# Editing a nanobody against an acetolactate synthase regulatory domain

The target is an acetolactate synthase 3 regulatory subunit domain protein from Maricaulaceae.

Target sequence: MTDTIEIAFRPAEGSVLRLIGLVERRGFEVRGLDLPAMRPDADARLKLSVRSREPGRSLETLGAQIARTHGVIGVQTRPAQAIAEGAS

Starting nanobody, numbered sequentially along its chain: QVQLVESGGGLVQAGGSLRLSCAASGFISSNSTSGWYRQAPGKEREFVAAINRFDGYTYYADSVKGRFTISRDNAKNTVYLQMNSLKPEDTAVYYCAVARWYLPRGTGRYDYWGQGTQVTVSS

Predicted structure:
């Protein structure tokens, strides 16, 4: 089970690599990546499956850090251990 | 789903104050943003204020800075808009909104909207 982060952003040179690098630098291992084809005149989405390399790292804190990155429009985080009462 | 109910609107003289409330029912994650928008007749809906649930960071439209204050009570699932020094141009229907995203500028895609509450400021 992995945590999921979805990032909405305005594409610019190096945006995707910068976002992935931030996640890794904050101690999360990227386990999966989904990036639909980007268009220069439209917002883009990057979905990452991640796992903290050490216990106790906050996914919500990572989400807030990503949100402050240039070009980011919004961030949605989803913990791997979402409560079984129908969260998706 | 999330349902939003605004209250606290009404008629007030210029220079007066009102406090709007937005009660949410349903689950709202910690990485969400609550906001207020307003729409005057014949105009487009415009951003007023927003607050991020996780860290409490606030954002204001330039037209309301210094006069309006947004706040939250996460335990009650409620967001407030304190409106001071009201002007006739503040007359509008005020809408509460919630995004299931951390919105770094307070504006963007809001997922849930209330039905609105009327604020009328007489001169």
């Amino acid at each position: 089970m992995t945590d999921t982060i979805e990032i909405a952003f305005r594409p610019a040179e190096g945006s995707v690599l910068r976002l992935i690098g931030l996640v890794e630098r904050r101690g999360f291992e990227v386990r999966g990546l989904d990036l639909p084809a980007m268009r220069p005149d439209a917002d883009a989405r990057l979905k990452l499956s991640v796992r903290s390399r050490e216990p106790g790292r906050s996914l919500e804190t990572l989400g807030a850090q990503i949100a402050r990155t240039h070009g980011v429009i919004g961030v949605q985080t989803r913990p791997a251990q979402a409560i079984a009462e129908g969260a998706s | 789903q999330v349902q939003l109910v605004e209250s606290g609107g009404g008629l007030v003289q210029a220079g007066g104050s009102l406090r709007l409330s937005c009660a949410a029912s349903g689950f709202i994650s910690s990485n969400s943003t609550s906001g207020w928008y307003r729409q005057a007749p014949g105009k487009e809906r415009e951003f007023v204020a927003a607050i991020n649930r996780f860290d409490g960071y606030t954002y204001y439209a330039d037209s309301v800075k210094g006069r309006f204050t947004i706040s939250r009570d996460n335990a009650k699932n409620t967001v407030y808009l304190q409106m001071n020094s009201l002007k006739p141009e503040d007359t509008a229907v005020y809408y509460c909104a919630v995004a299931r995203w951390y919105l770094p500028r307070g504006t963007g895609r809001y997922d849930y909207w209330g039905q609105g509450t009327q604020v009328t400021v007489s001169s």

All structures and binding outcomes here are computed predictions, not laboratory measurements.

## CDR3 and CDR2 along the target's strand and helix

The first mutant combines P104L and R105K in CDR3, and it ranks far lower than the starting design, which remains the template (the best design so far). In the template, Pro104 rests against target Ala67 and Ile73, while Arg105 only grazes target Val72. The mutant has no reliably predicted pose. Proline's rigidity may shape the loop, but the two edits cannot be separated.

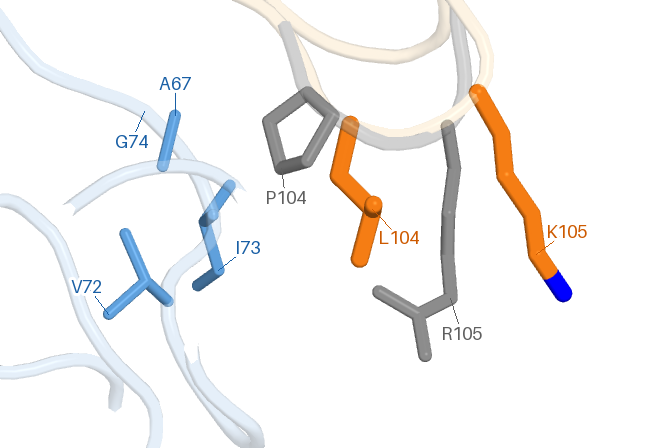
P104L and R105K near target Ala67, Val72 and Ile73, with old side chains gray, new ones orange and target residues blue. These views use one predicted model apiece and draw its polar contacts as dashes; a bond that most other predictions lack is treated as absent in the text.

With D55G and Y102Q, the design ranks lower. Glycine gives up the salt bridge from CDR2's Asp55 to target Arg68. Gln102 keeps the backbone hydrogen bond to target Val75 but loses the tyrosine's packing against Ala64 and Ala67 on the target's helix. Either loss could matter, and a new contact between binder Asn31 and target Gln76 does not compensate.

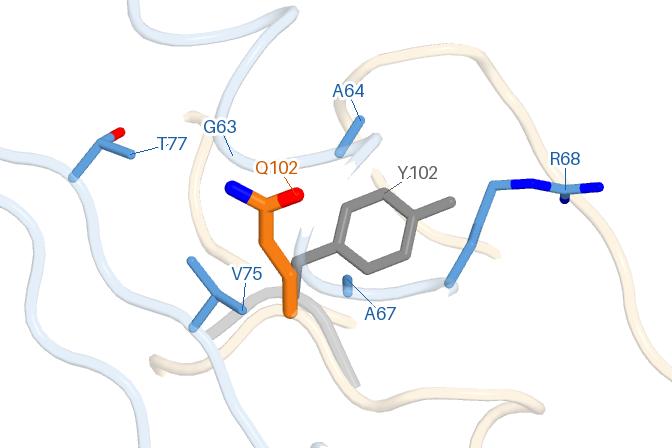
Y102Q beside target Ala64, Ala67, Arg68 and Val75.

Pairing R100E with R109Y gives a mutant that ranks higher. Glu100 preserves the backbone hydrogen bond to target Gln76. Where Arg109 had no stable contact, Tyr109 lies against target Ala8 and Ile73 and hydrogen-bonds to target Asp43. Covering this nonpolar patch plausibly helps, although the loop's reduced positive charge may also contribute. Both edits enter the template.

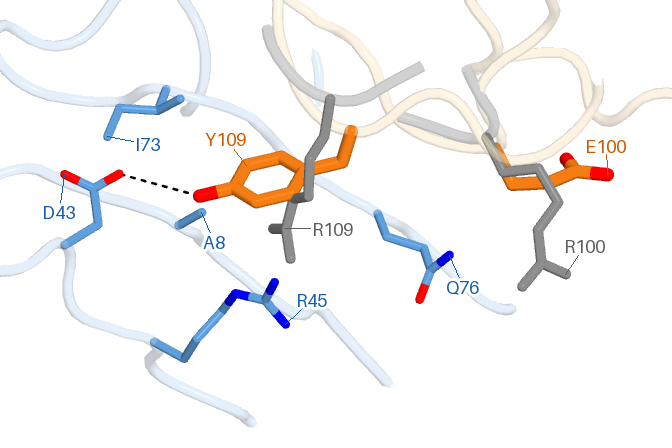
R109Y and R100E with target Ala8, Asp43, Ile73 and Gln76.

N31I with Y102N ranks far lower than this new template. CDR1's Asn31 had touched target Glu60 and formed hydrogen bonds with its backbone and with target Thr77. Isoleucine has no polar side-chain group for such bonds, and asparagine at 102 lacks the ring that covered target Ala64 and Ala67. These explanations are inferences, since the mutant's placement is uncertain.

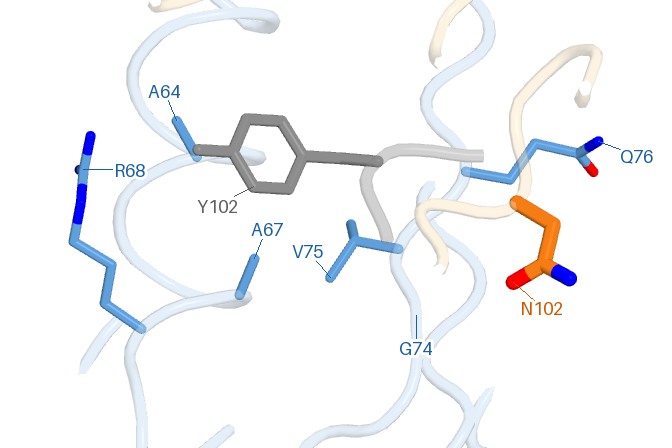
Y102N, laid onto the template's pose, near target Ala64, Ala67 and Val75.

## CDR3 on the target's strands

The mutant carrying E100Y and W101Y ranks far lower, and no dependable complex emerges. In the template, Glu100 bonds to target Gln76 through the backbone, while Trp101 spreads across target Glu6, Arg45, Gly74, Val75 and Gln76. Tyrosine's single ring may be too small for that surface, though the neighboring edit could share the blame.

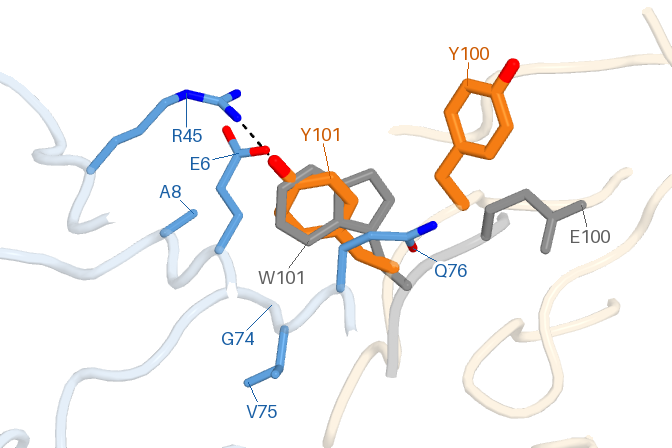
W101Y and E100Y beside target Glu6, Arg45 and Gly74 to Gln76.

Together, W101L and P104W rank far lower, leaving the binding geometry unresolved. Leucine is hydrophobic but lacks the flat face that Trp101 lays on the target's strands. At 104, a bulky tryptophan may crowd the spot by target Ala67 and Ile73 where proline fits.

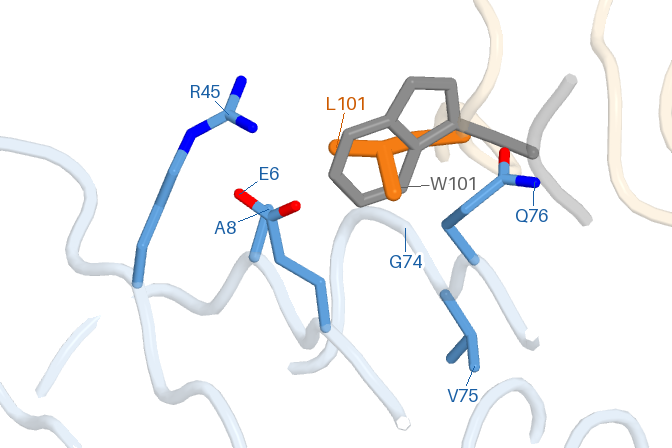
W101L among target Glu6, Arg45, Gly74 and Gln76.

L103F plus Y109W ranks higher and becomes the template. Phe103, like the leucine before it, only brushes target Ile73 and Gly74. Trp109 keeps the contacts with target Ala8 and Ile73 but loses the hydrogen bond to Asp43, so that bond appears dispensable. Larger rings may cover the surface better or steady the loop, but the contacts alone do not explain the gain.

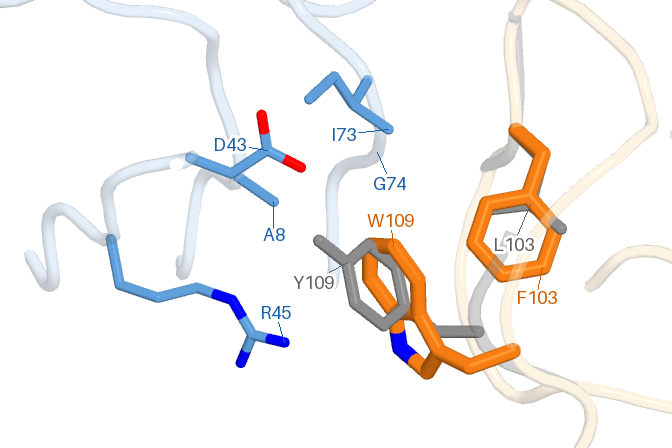
Y109W and L103F with target Ala8, Asp43, Ile73 and Gly74.

Introducing E100N and W109Q makes the design rank far lower, with no trustworthy pose. Glutamine puts a flexible polar group where Trp109 covered target Ala8 and Ile73, probably a poor match for those nonpolar residues. Asn100 could in principle keep the backbone bond to target Gln76, but it also removes a negative charge, so the cause is ambiguous.

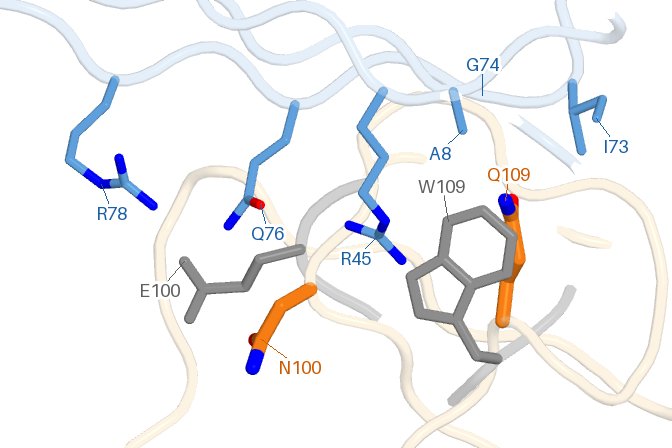
W109Q and E100N near target Ala8, Ile73 and Gln76.

## Target Arg68 and the strand around Gln76

A mutant with Y57Q and E100Y ranks lower. In the template, CDR2's Tyr57 leans against target Arg68, a favorable pairing of ring and cation, whereas Gln57 makes no lasting contact. Tyr100 retains the backbone hydrogen bond to target Gln76. The lost ring at 57 is the visible change, although the lost charge at 100 may count too.

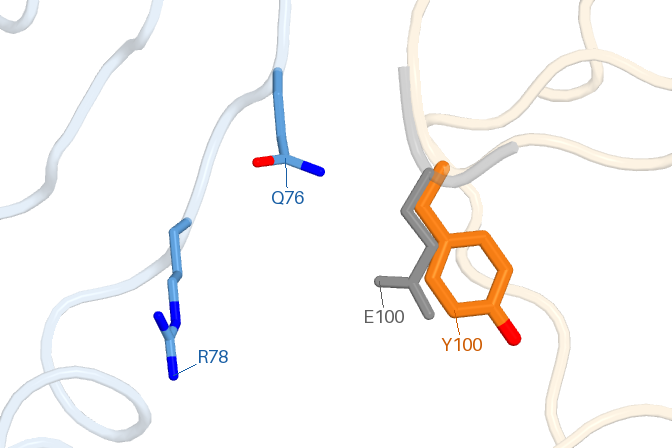
E100Y beside target Gln76 and Arg78.

When Y57R accompanies W101F, the design ranks far lower and cannot be placed on the target with confidence. Arg57 would bring a positive charge near target Arg68. Phe101 remains aromatic, but it offers less surface than tryptophan to target Glu6, Arg45 and Gly74 to Gln76.

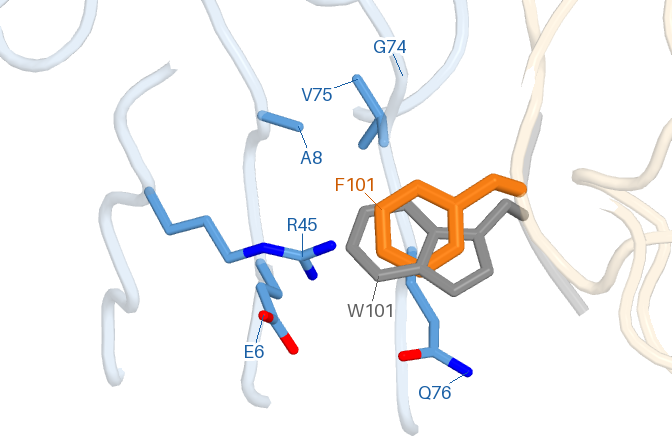
W101F with target Glu6, Arg45 and Gly74 to Gln76.

Y57W with W101M also ranks far lower, again without a reliable pose. Position 57 keeps a ring that could meet target Arg68, while position 101 trades its rigid double ring for a flexible chain. The repeated pattern suggests that the target's strands favor tryptophan at 101, though every replacement comes with a second edit.

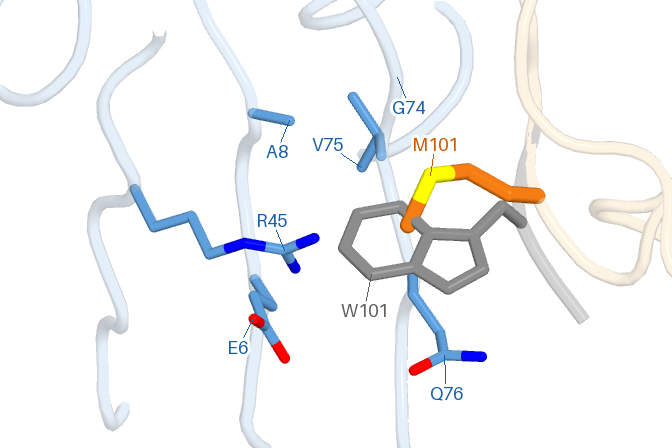
W101M near target Glu6, Arg45, Val75 and Gln76.

## The target's helix around Ala64 and Ala67

The combination of Y102E and F103L ranks lower. Glu102 still touches target Ala64 and Ala67 and keeps the backbone bond to Val75. Leu103 remains at the fringe of target Ile73 and Gly74, and binder Ser30 gains a contact with target Glu60. These contacts do not account for the drop. A charge beside the two alanines may be costly, or Phe103 may support the loop.

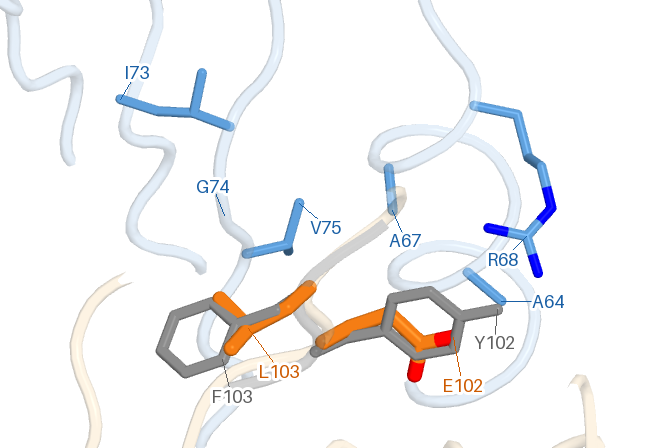
Y102E and F103L with target Ala64, Ala67, Ile73 and Val75.

F54L and F103I yield a mutant that ranks far lower and has no well-defined position on the target. The template's Phe54 lies along target Glu60, Thr61 and Ala64, a stretch of helix that leucine may cover less well. Although binder residue 103 hardly meets the target, isoleucine branches close to the backbone and could alter the shape of CDR3.

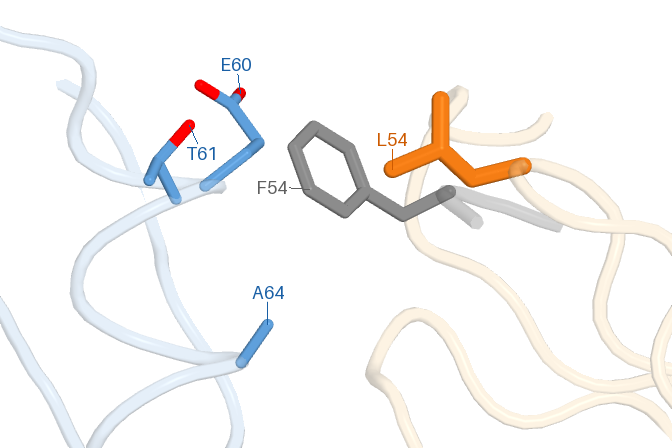
F54L beside target Glu60, Thr61 and Ala64.

With F27N and D55L, the mutant ranks lower. Neither phenylalanine nor asparagine at CDR1 position 27 touches the target consistently. Leu55 reaches target Ala64 but forfeits the salt bridge to Arg68. Since the Gly55 mutant also loses this bridge, the charge pair seems valuable, though an indirect effect from position 27 remains possible.

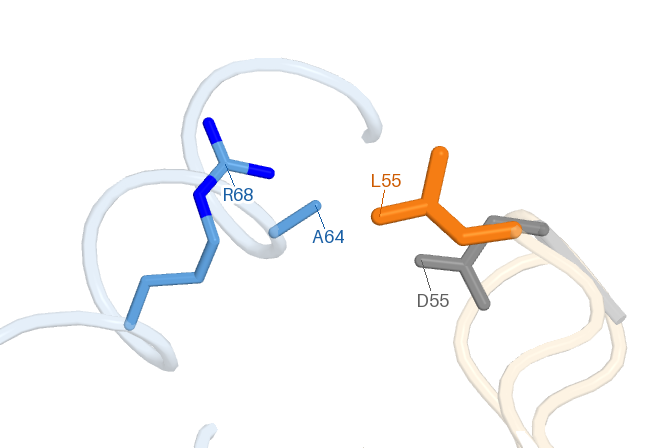
D55L with target Ala64 and Arg68.

The pair F54D and P104V ranks far lower, and its predicted arrangement is unreliable. Asp54 replaces a ring with a negative charge near target Glu60, which may repel it. Val104 is nonpolar, as suits target Ala67 and Ile73, but like leucine and tryptophan it cannot constrain the backbone as proline does.

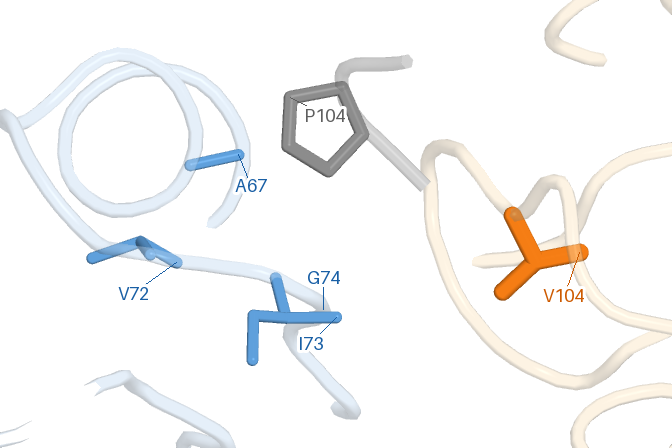
P104V, laid onto the template's pose, near target Ala67 and Ile73.

Combining W101M with Y102I produces a mutant that ranks far lower, with no convincing docked structure. It removes adjacent rings, one from the target's strands and one from its helix at Ala64 and Ala67. Without them, the backbone bond between binder residue 102 and target Val75 may lack support.

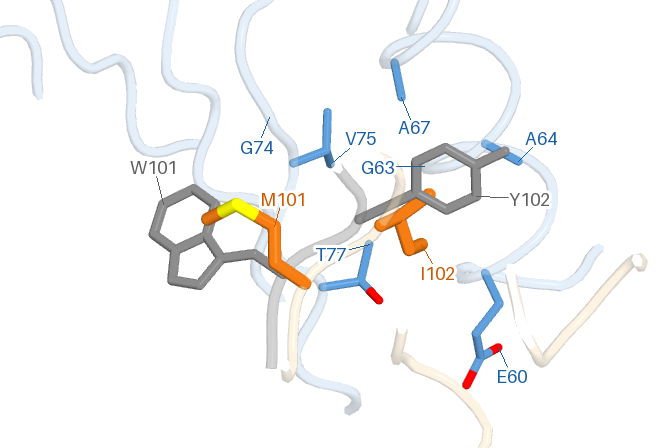
Y102I and W101M with target Ala64, Ala67, Gly74 and Val75.

## The whole interface

The best design overall carries R100E, L103F and R109W, the last reached by way of tyrosine. It ranks far higher than the starting nanobody, and its interface is predicted with confidence.

Final sequence: QVQLVESGGGLVQAGGSLRLSCAASGFISSNSTSGWYRQAPGKEREFVAAINRFDGYTYYADSVKGRFTISRDNAKNTVYLQMNSLKPEDTAVYYCAVAEWYFPRGTGWYDYWGQGTQVTVSS

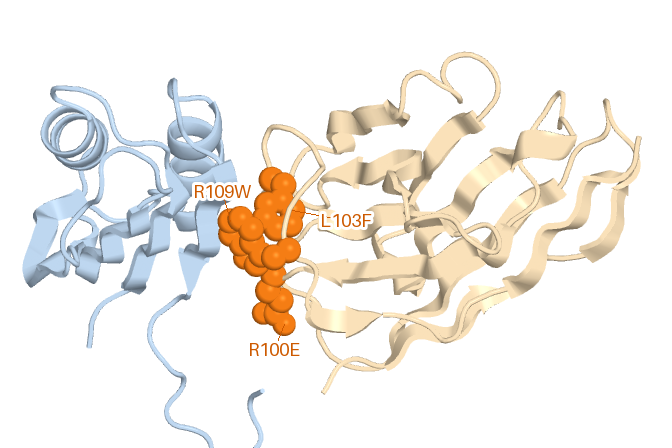
The final complex, with the target pale blue, the binder pale orange and side chains that differ from the start as orange spheres.

Because every mutant carries two edits, preferences at single positions are inferences. On the target's strands, the predictions favor broad aromatic side chains: Trp101 across target Glu6, Arg45 and Gly74 to Gln76, and Trp109 over target Ala8 and Ile73. Backbone hydrogen bonds link binder positions 100 and 102 to target Gln76 and Val75, respectively. Glu100 and Phe103 accompany the gains, but their own contributions are unclear.

Along the target's helix, the predictions favor rings at binder Phe54, Tyr57 and Tyr102, and an acidic Asp55 to pair with target Arg68. They also favor a compact, rigid Pro104 against target Ala67 and Ile73, and a polar Asn31 to hydrogen-bond with target Thr77.

The changes to avoid, as modelled, are shrinking Trp101, replacing Pro104, breaking the salt bridge from Asp55, and exchanging the interface rings for smaller or charged side chains.